Side-chain requirements of a nanobody against a Phytophthora PH domain

The site on this Phytophthora PH domain-containing protein posed a problem of mixed chemistry. Its strands carried lysines and arginines among scattered hydrophobic residues, while its loops presented carboxylates, hydroxyls and backbone groups. A binder had to cover the nonpolar patches without leaving polar groups unpartnered.

Target: MEGYLEKQSSENPKLWKKRWFVMQESKLFYYKSQGDVKEQKPTDDTCCGVISMENIESVTTAKDFGVAAFQIRMESRRYVLRAESKDMMHEWLFNFQKSIANIVSALSRSQVCVRLSFNGIVCD

Starting nanobody: DVQLQASGGGSVQAGGSLRLSCVASQNASFYDNVGWYRQVPGSQRERVALISDSASFLAGSVEGRFTISRDNAKNSIYLQMNNLKPEDSAVYYCRANGDDDYWGQGTQVTVSS

Backbone model:
Amino acid sequence: MEGYLEKQSSENPKLWKKRWFVMQESKLFYYKSQGDVKEQKPTDDTCCGVISMENIESVTTAKDFGVAAFQIRMESRRYVLRAESKDMMHEWLFNFQKSIANIVSALSRSQVCVRLSFNGIVCD
Amino acid sequence: DVQLQASGGGSVQAGGSLRLSCVASQNASFYDNVGWYRQVPGSQRERVALISDSASFLAGSVEGRFTISRDNAKNSIYLQMNNLKPEDSAVYYCRANGDDDYWGQGTQVTVSS
């Protein structure tokens, strides 16, 4: 899955950056624009960042930031994202659920997991 | 705005070592993709080493000799350069890409035969 999301700035929580997100091979890459996508590797010069799905603790709605906002919690960091619409947000949450469920299945009886919540995906 | 301050350059004989440091003015944990580039006059900047949460990159010419690391508590990234060669002589720039794209001012590395 891929598309534009607004990402809350880590430097200033009142600022939001438009980023092109690409979900590929249990990773979520983001770029300044769709035209910046190259090999979809962390080492692409145009890559702004990479989120590894196996490191996600939770993916939940973030209603305080809008009806189409959700958050990705990791041990080291939190990402707050906004989709174009509530329907698009739910499509993203569904794709996160699919990717994380596949990782949990591949890890067999690993302690790393994703916990589903009423309005999103939570990994505990 | 984030400012990156590069330091640790200098002159060294071939086979020597240097450690470059880059200090961010704000919390470096906000930068998902950080690294080092180098440039000799008249050439384009060359990607030397990158590090993210999930992966690292070393240029083939420095693999086995250079190590990239970061210390988020000190808002710093490091490049340990061992077994330096004359062809490693360049201005080394640190970069932080994430919320925005920031570059350090550069630090000169000179390796003599």
């Amino acid at each position: 899955m891929e598309g534009y999301l607004e990402k809350q700035s880590s430097e200033n929580p009142k600022l939001w950056k438009k980023r092109w997100f690409v979900m590929q091979e249990s990773k979520l890459f983001y770029y300044k624009s769709q035209g910046d996508v190259k090999e979809q590797k962390p080492t692409d010069d145009t890559c702004c960042g990479v989120i590894s799905m196996e490191n996600i603790e939770s993916v939940t709605t973030a209603k305080d930031f809008g009806v189409a906002a959700f958050q990705i919690r990791m041990e080291s960091r939190r990402y707050v994202l906004r989709a174009e619409s509530k329907d698009m947000m739910h499509e993203w949450l569904f794709n996160f659920q699919k990717s994380i469920a596949n990782i949990v299945s591949a890890l067999s009886r690993s302690q790393v997991c994703v916990r589903l919540s009423f309005n999103g995906i939570v990994c505990d | 705005d984030v400012q990156l301050q590069a330091s640790g350059g200098g002159s060294v004989q071939a086979g020597g070592s240097l450690r470059l440091s880059c200090v961010a003015s704000q919390n470096a944990s906000f930068y998902d993709n950080v690294g080092w580039y180098r440039q000799v006059p008249g050439s384009q900047r060359e990607r030397v080493a990158l590090i993210s949460d999930s992966a690292s990159f070393l240029a083939g010419s420095v693999e086995g000799r250079f190590t990239i690391s970061r210390d988020n508590a000190k808002n710093s990234i490091y490049l340990q350069m061992n077994n330096l060669k004359p062809e490693d002589s360049a201005v080394y720039y640190c970069r932080a890409n994430g919320d925005d794209d920031y570059w350090g001012q550069g630090t000169q590395v000179t390796v003599s035969s």

All structures and binding effects described here were inferred by computation, and none was observed experimentally. Numbering is sequential along each chain and follows no antibody scheme. Each variant was made from, and compared with, the running best, initially the starting nanobody.

1. The first variant combined Tyr31Trp (CDR1), Asp53Ser (CDR2) and Asp99Asn (CDR3). Tyr31 had no steady contact, Asp53 grazed target Ser76 and Tyr79, and Asp99 formed a salt bridge with target Lys7 and hydrogen bonds along the Ser9–Glu11 loop. The calculation strongly disfavored the combination. No reliable pose emerged; losing the charge at 99 may have contributed, but was not tested alone.

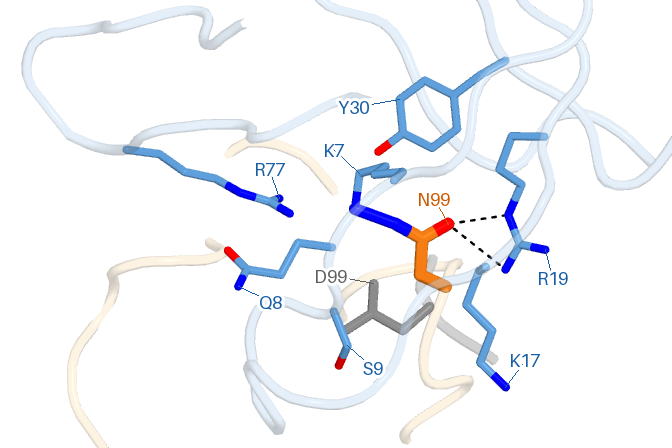
Asp99Asn near target Lys7, Ser9 and Arg19, with the old side chain gray, the new orange and target residues blue. Only one of the repeated predictions is pictured each time, with dashes for its possible hydrogen bonds; the text counts only contacts that most of the models share.

2. Phe30Ile replaced a CDR1 ring that lacked steady target contact with a branched aliphatic group. It was heavily disfavored. The complex could not be modelled with confidence, and the contacts offered no explanation.

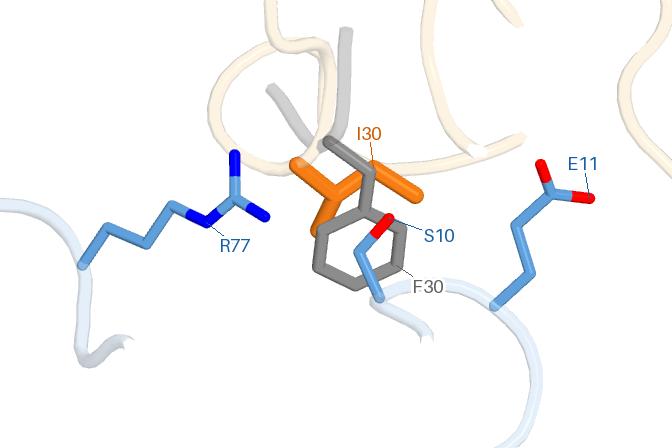
Phe30Ile with target Ser10, Glu11 and Arg77.

3. Tyr31Phe removed only a hydroxyl, from a residue with no lasting hold on the target. The calculation strongly disfavored it. No dependable pose resulted, so any role of the hydroxyl, perhaps in shaping CDR1, remained conjectural.

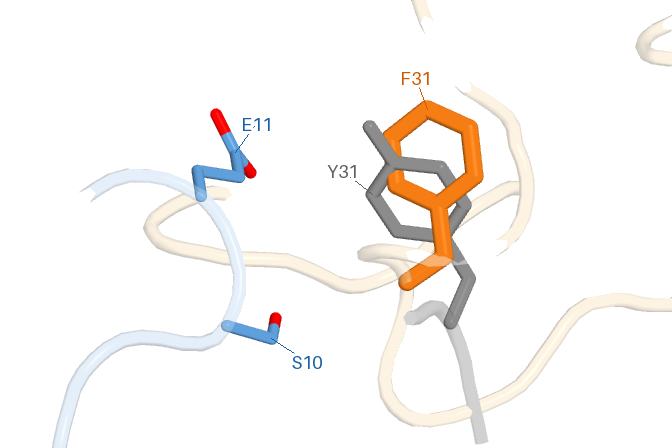
Tyr31Phe with target Ser10 and Glu11.

4. Leu50His placed an imidazole in CDR2 where leucine had packed against target Thr43. This variant was plainly disfavored. Its pose was uncertain, but a polar ring may have suited the threonine's methyl group less well than leucine did.

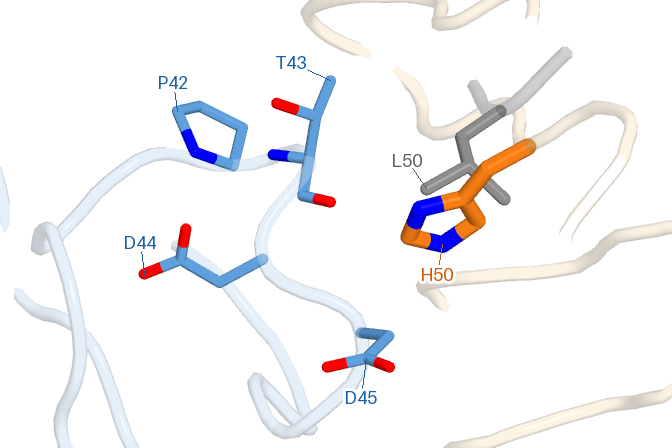
Leu50His beside the target's Pro42–Asp45 loop.

5. Phe30Tyr and Tyr31Trp enlarged two rings without steady contacts, while Asp99Ile removed the carboxylate paired with target Lys7. Together they were strongly disfavored. No credible pose was found. Isoleucine could not reproduce the aspartate's side-chain bonds, although the CDR1 mutations may have mattered as much.

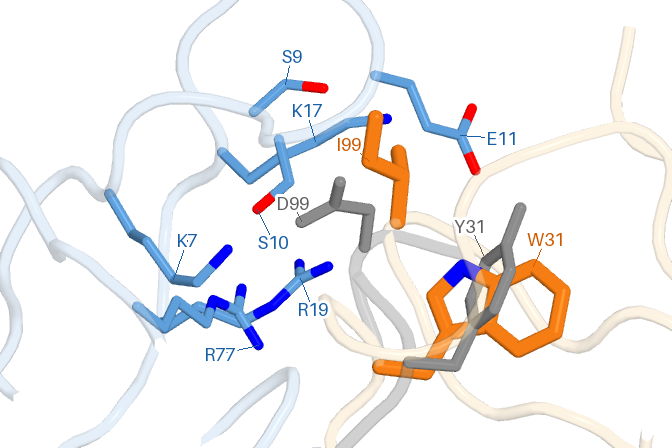
Asp99Ile and Tyr31Trp, laid onto the earlier design's pose, with target Lys7, Glu11, Arg19 and Arg77.

6. Phe30Arg and Tyr31Lys put positive charges at the same noncontacting positions, and Asp99His replaced the partner of target Lys7. The calculation disfavored this set by a wide margin. Placement was again unreliable; added positive charge near an already basic surface was a plausible cause.

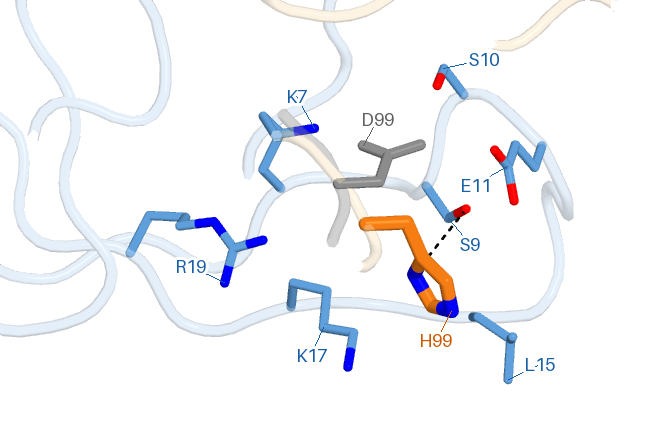
Asp99His among target Lys7, Ser9, Glu11, Lys17 and Arg19.

7. Phe30Ile was combined with Asn33Ser (CDR1) and Leu58Tyr (CDR2). Of the old residues, only Asn33 had steady contacts, hydrogen-bonding to the backbone of target Pro42 and Cys47. The variant was strongly favored, and all three mutations entered the running best. In a shifted pose, Ser33 bonded to the backbone of target Cys48, Ile30 bonded through its backbone to Ser10 and packed on Glu11, and Tyr58 merely brushed Thr43. Binder Tyr31 now packed on target Glu11, and binder Asp32 gained a salt bridge with Lys7 while losing its bond to Tyr30. The shorter serine may have let CDR1 reseat, but no mutation could be credited individually. Since Phe30Ile alone had been disfavored, its effect apparently depended on context.

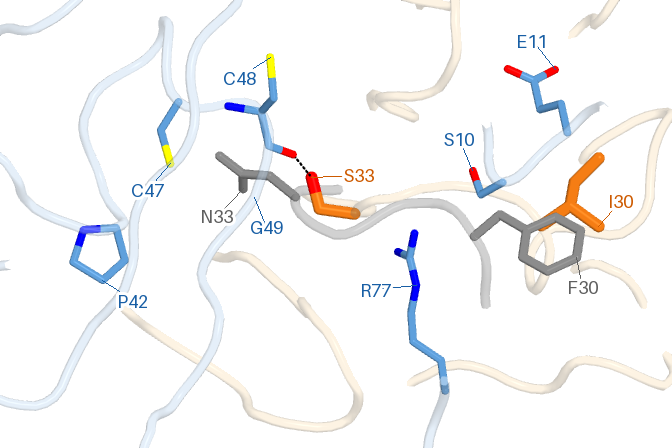
Asn33Ser and Phe30Ile with target Ser10, Glu11, Pro42, Cys47 and Cys48.

8. Ser52Val altered a CDR2 residue that packed on target Val50 and hydrogen-bonded to its backbone. The calculation strongly disfavored the mutation. Valine kept the packing but lost the bond, and binder Ser33 lost its link to target Cys48. The strand's backbone probably needed a small polar partner.

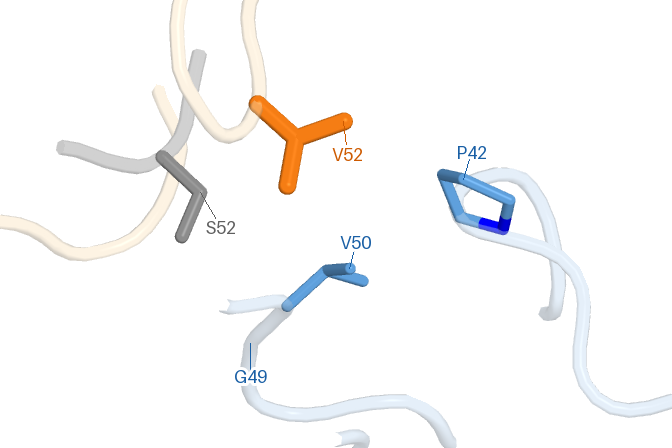
Ser52Val with target Pro42, Gly49 and Val50.

9. Tyr102Phe removed the hydroxyl from a CDR3 residue in marginal contact with target Glu11. It was clearly disfavored. Phenylalanine made no steady contact, and binder Tyr31 also left Glu11. The hydroxyl, which had bonded to that glutamate in the starting design, may have helped position the loop.

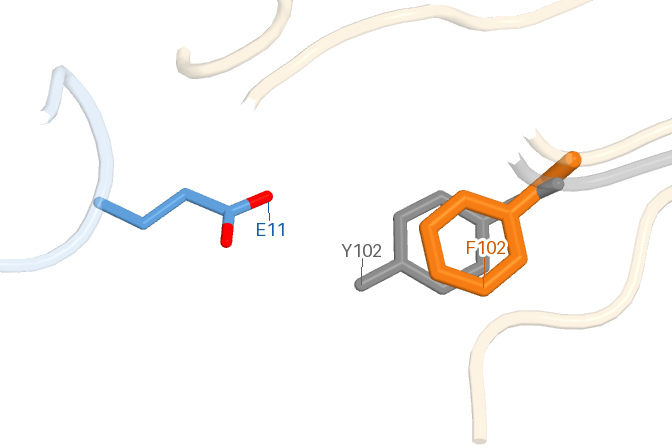
Tyr102Phe beside target Glu11.

10. Tyr31His, Asp53Tyr and Asp99Glu were introduced together. Tyr31 had packed on target Glu11; Asp53 had paired with Arg77, bonded to Tyr79 and packed on Met74; Asp99 had bonded to Ser9 and Glu11. The result was heavily disfavored. The pose moved, and Glu99 formed salt bridges with target Lys7 and Lys17, but His31 only grazed Arg77, Tyr53 lost the aspartate's bonds to Arg77 and Tyr79, and binder Ile30 left the Ser10–Glu11 segment. The new ion pairs apparently did not offset these losses.

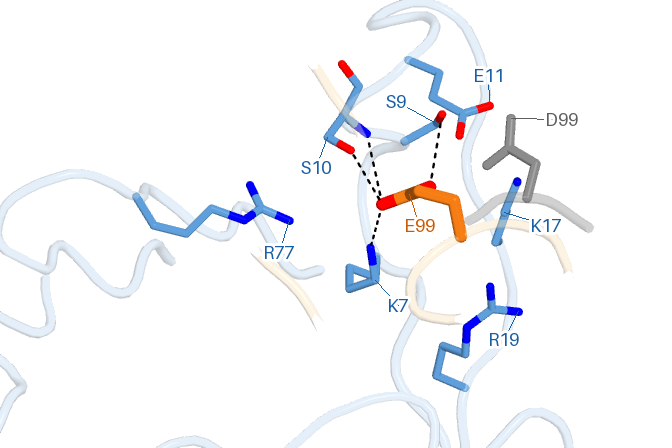
Asp99Glu with target Lys7, Ser9, Glu11, Lys17 and Arg19.

11. Ala55Ser added a hydroxyl to a CDR2 residue that scarcely reached target Ser52. The calculation clearly favored it, and it was carried into the running best. Ser55 hydrogen-bonded to target Ser52 and Asn55, probably satisfying nearby polar groups with little added bulk.

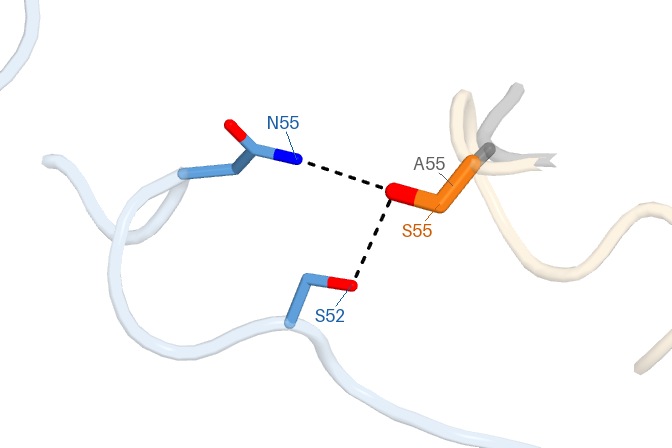
Ala55Ser with target Ser52 and Asn55.

12. Asp53Gly deleted a side chain that packed on target Met74 and Tyr79 and hydrogen-bonded to the latter. This was strongly disfavored. Glycine retained only glancing contacts, and new bonds elsewhere, including one from binder Ser54 to target Asn55, did not compensate. Lost packing, the lost bond and a looser CDR2 could each have contributed.

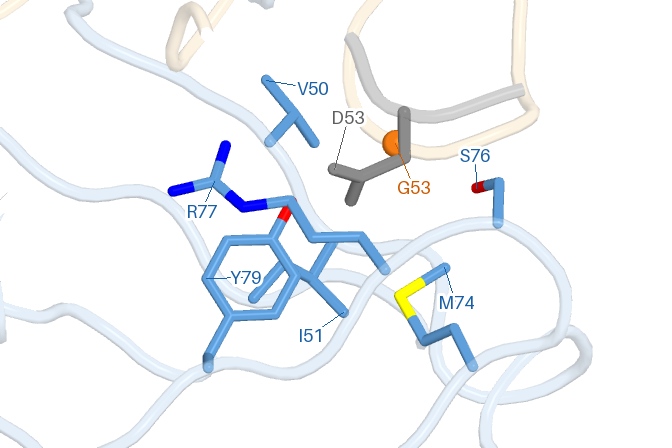
Asp53Gly with target Val50, Met74, Ser76 and Tyr79.

13. Ser54Gly changed the adjacent residue, which lightly touched target Asn55 and Ser76. The calculation disfavored it sharply. Glycine had no steady contact, and binder Tyr31 lost its packing on target Glu11. These small changes hardly explained the penalty, which may have reflected greater loop flexibility.

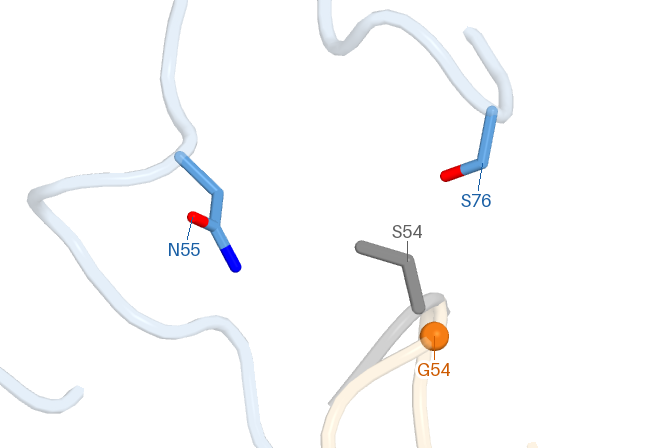
Ser54Gly with target Asn55 and Ser76.

14. Ile30Val shortened the residue that packed on target Glu11 and bonded through its backbone to Ser10. The variant was neither appreciably favored nor disfavored, and isoleucine was retained. Valine preserved both interactions, suggesting that the extra carbon contributed little.

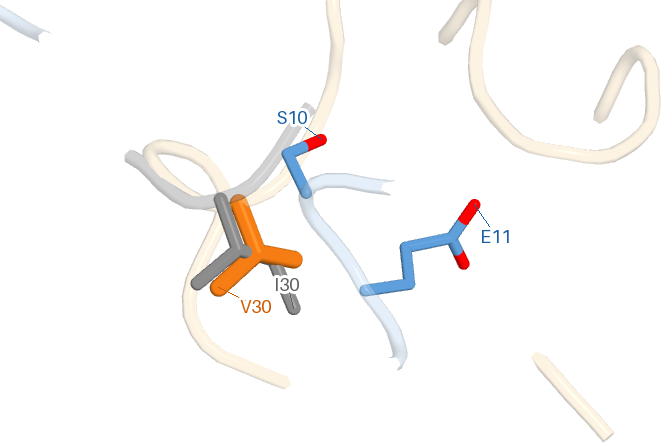
Ile30Val with target Ser10 and Glu11.

15. Tyr31Phe, Ser33Asp and Asp101Trp (CDR3) altered residues that had, respectively, packed on target Glu11, bonded to the Cys48 backbone and formed a salt bridge with Lys32. The combination was strongly disfavored. No trustworthy pose remained. Tryptophan could not sustain the ion pair and aspartate may have suited the backbone poorly, but Tyr31Phe had also been disfavored alone in the starting design.

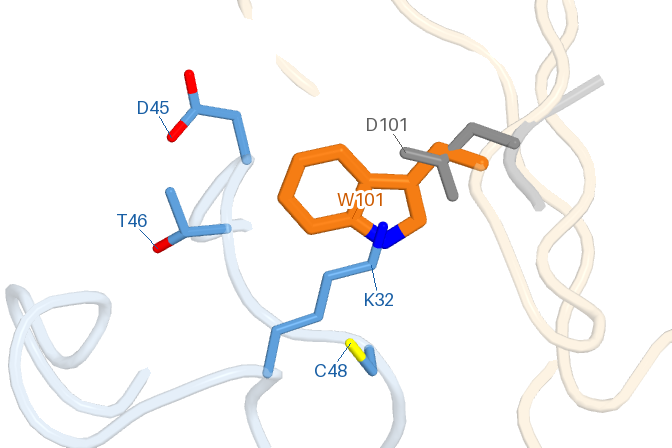
Asp101Trp with target Lys32, Asp45, Thr46 and Cys48.

16. Tyr31Met, Ser55Ala and Phe57His (CDR2) were made together. Tyr31 had packed on target Glu11, Ser55 had bonded to Ser52 and Asn55, and Phe57 had rested on Lys27, Pro42 and Val50. The calculation strongly disfavored this variant. Met31 still packed on target Glu11, but Ala55 lost the serine's bonds and His57 kept only Pro42. Reversing a favored mutation probably accounted for part of the penalty, and reduced nonpolar packing may have added to it.

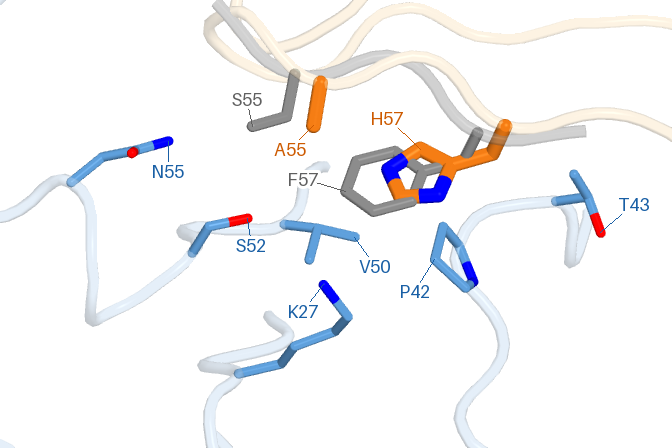
Phe57His and Ser55Ala with target Lys27, Pro42, Val50, Ser52 and Asn55.

The best design overall was variant 11, carrying Phe30Ile, Asn33Ser, Ala55Ser and Leu58Tyr. The calculation strongly favored it over the start and modelled its interface with confidence.

Final nanobody: DVQLQASGGGSVQAGGSLRLSCVASQNASIYDSVGWYRQVPGSQRERVALISDSSSFYAGSVEGRFTISRDNAKNSIYLQMNNLKPEDSAVYYCRANGDDDYWGQGTQVTVSS

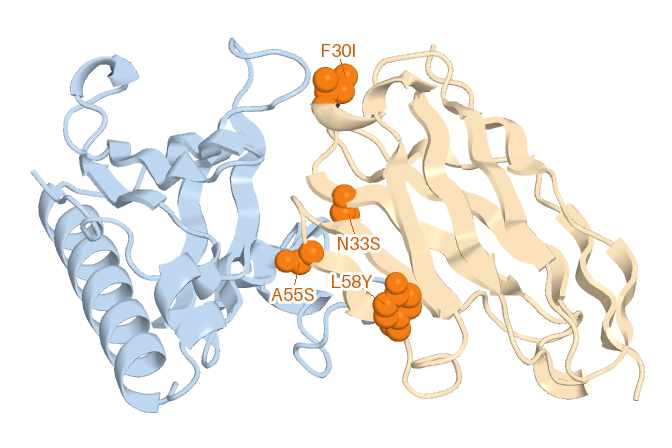
The final complex, with the target pale blue, the binder pale orange and side chains differing from the start as orange spheres.

The predictions favored small polar side chains against the target's strands and helix. In CDR2, the best-supported choices were serine at binder 52 for the target's Val50 backbone, serine at 55 for its Ser52 and Asn55, and aspartate at 53 for its Tyr79. Beside the target's Ser9–Glu11 loop, they favored tyrosine at binder 102 and accepted isoleucine or valine at 30 in the shifted pose. Every variant replacing binder Tyr31 was disfavored.

Other features of the modelled interface were never varied alone. These included binder Ser33 against the target's Cys48 backbone, Phe57 over its Lys27, Pro42 and Val50, Asp32 paired with its Lys7 and Arg77, Asp101 paired with its Lys32, and Asp99 bonded to its Ser9–Glu11 loop. Binder Tyr37, Arg47 and Arg95 held the target's Pro42–Cys47 segment.

The predictions argued against glycine at binder 53 or 54, against losing the hydroxyls at 52 and 102 and, in the starting design, against losing the hydroxyl at 31 or placing histidine at 50. More tentatively, they discouraged adding positive charge to CDR1 or removing the acids that faced this basic surface.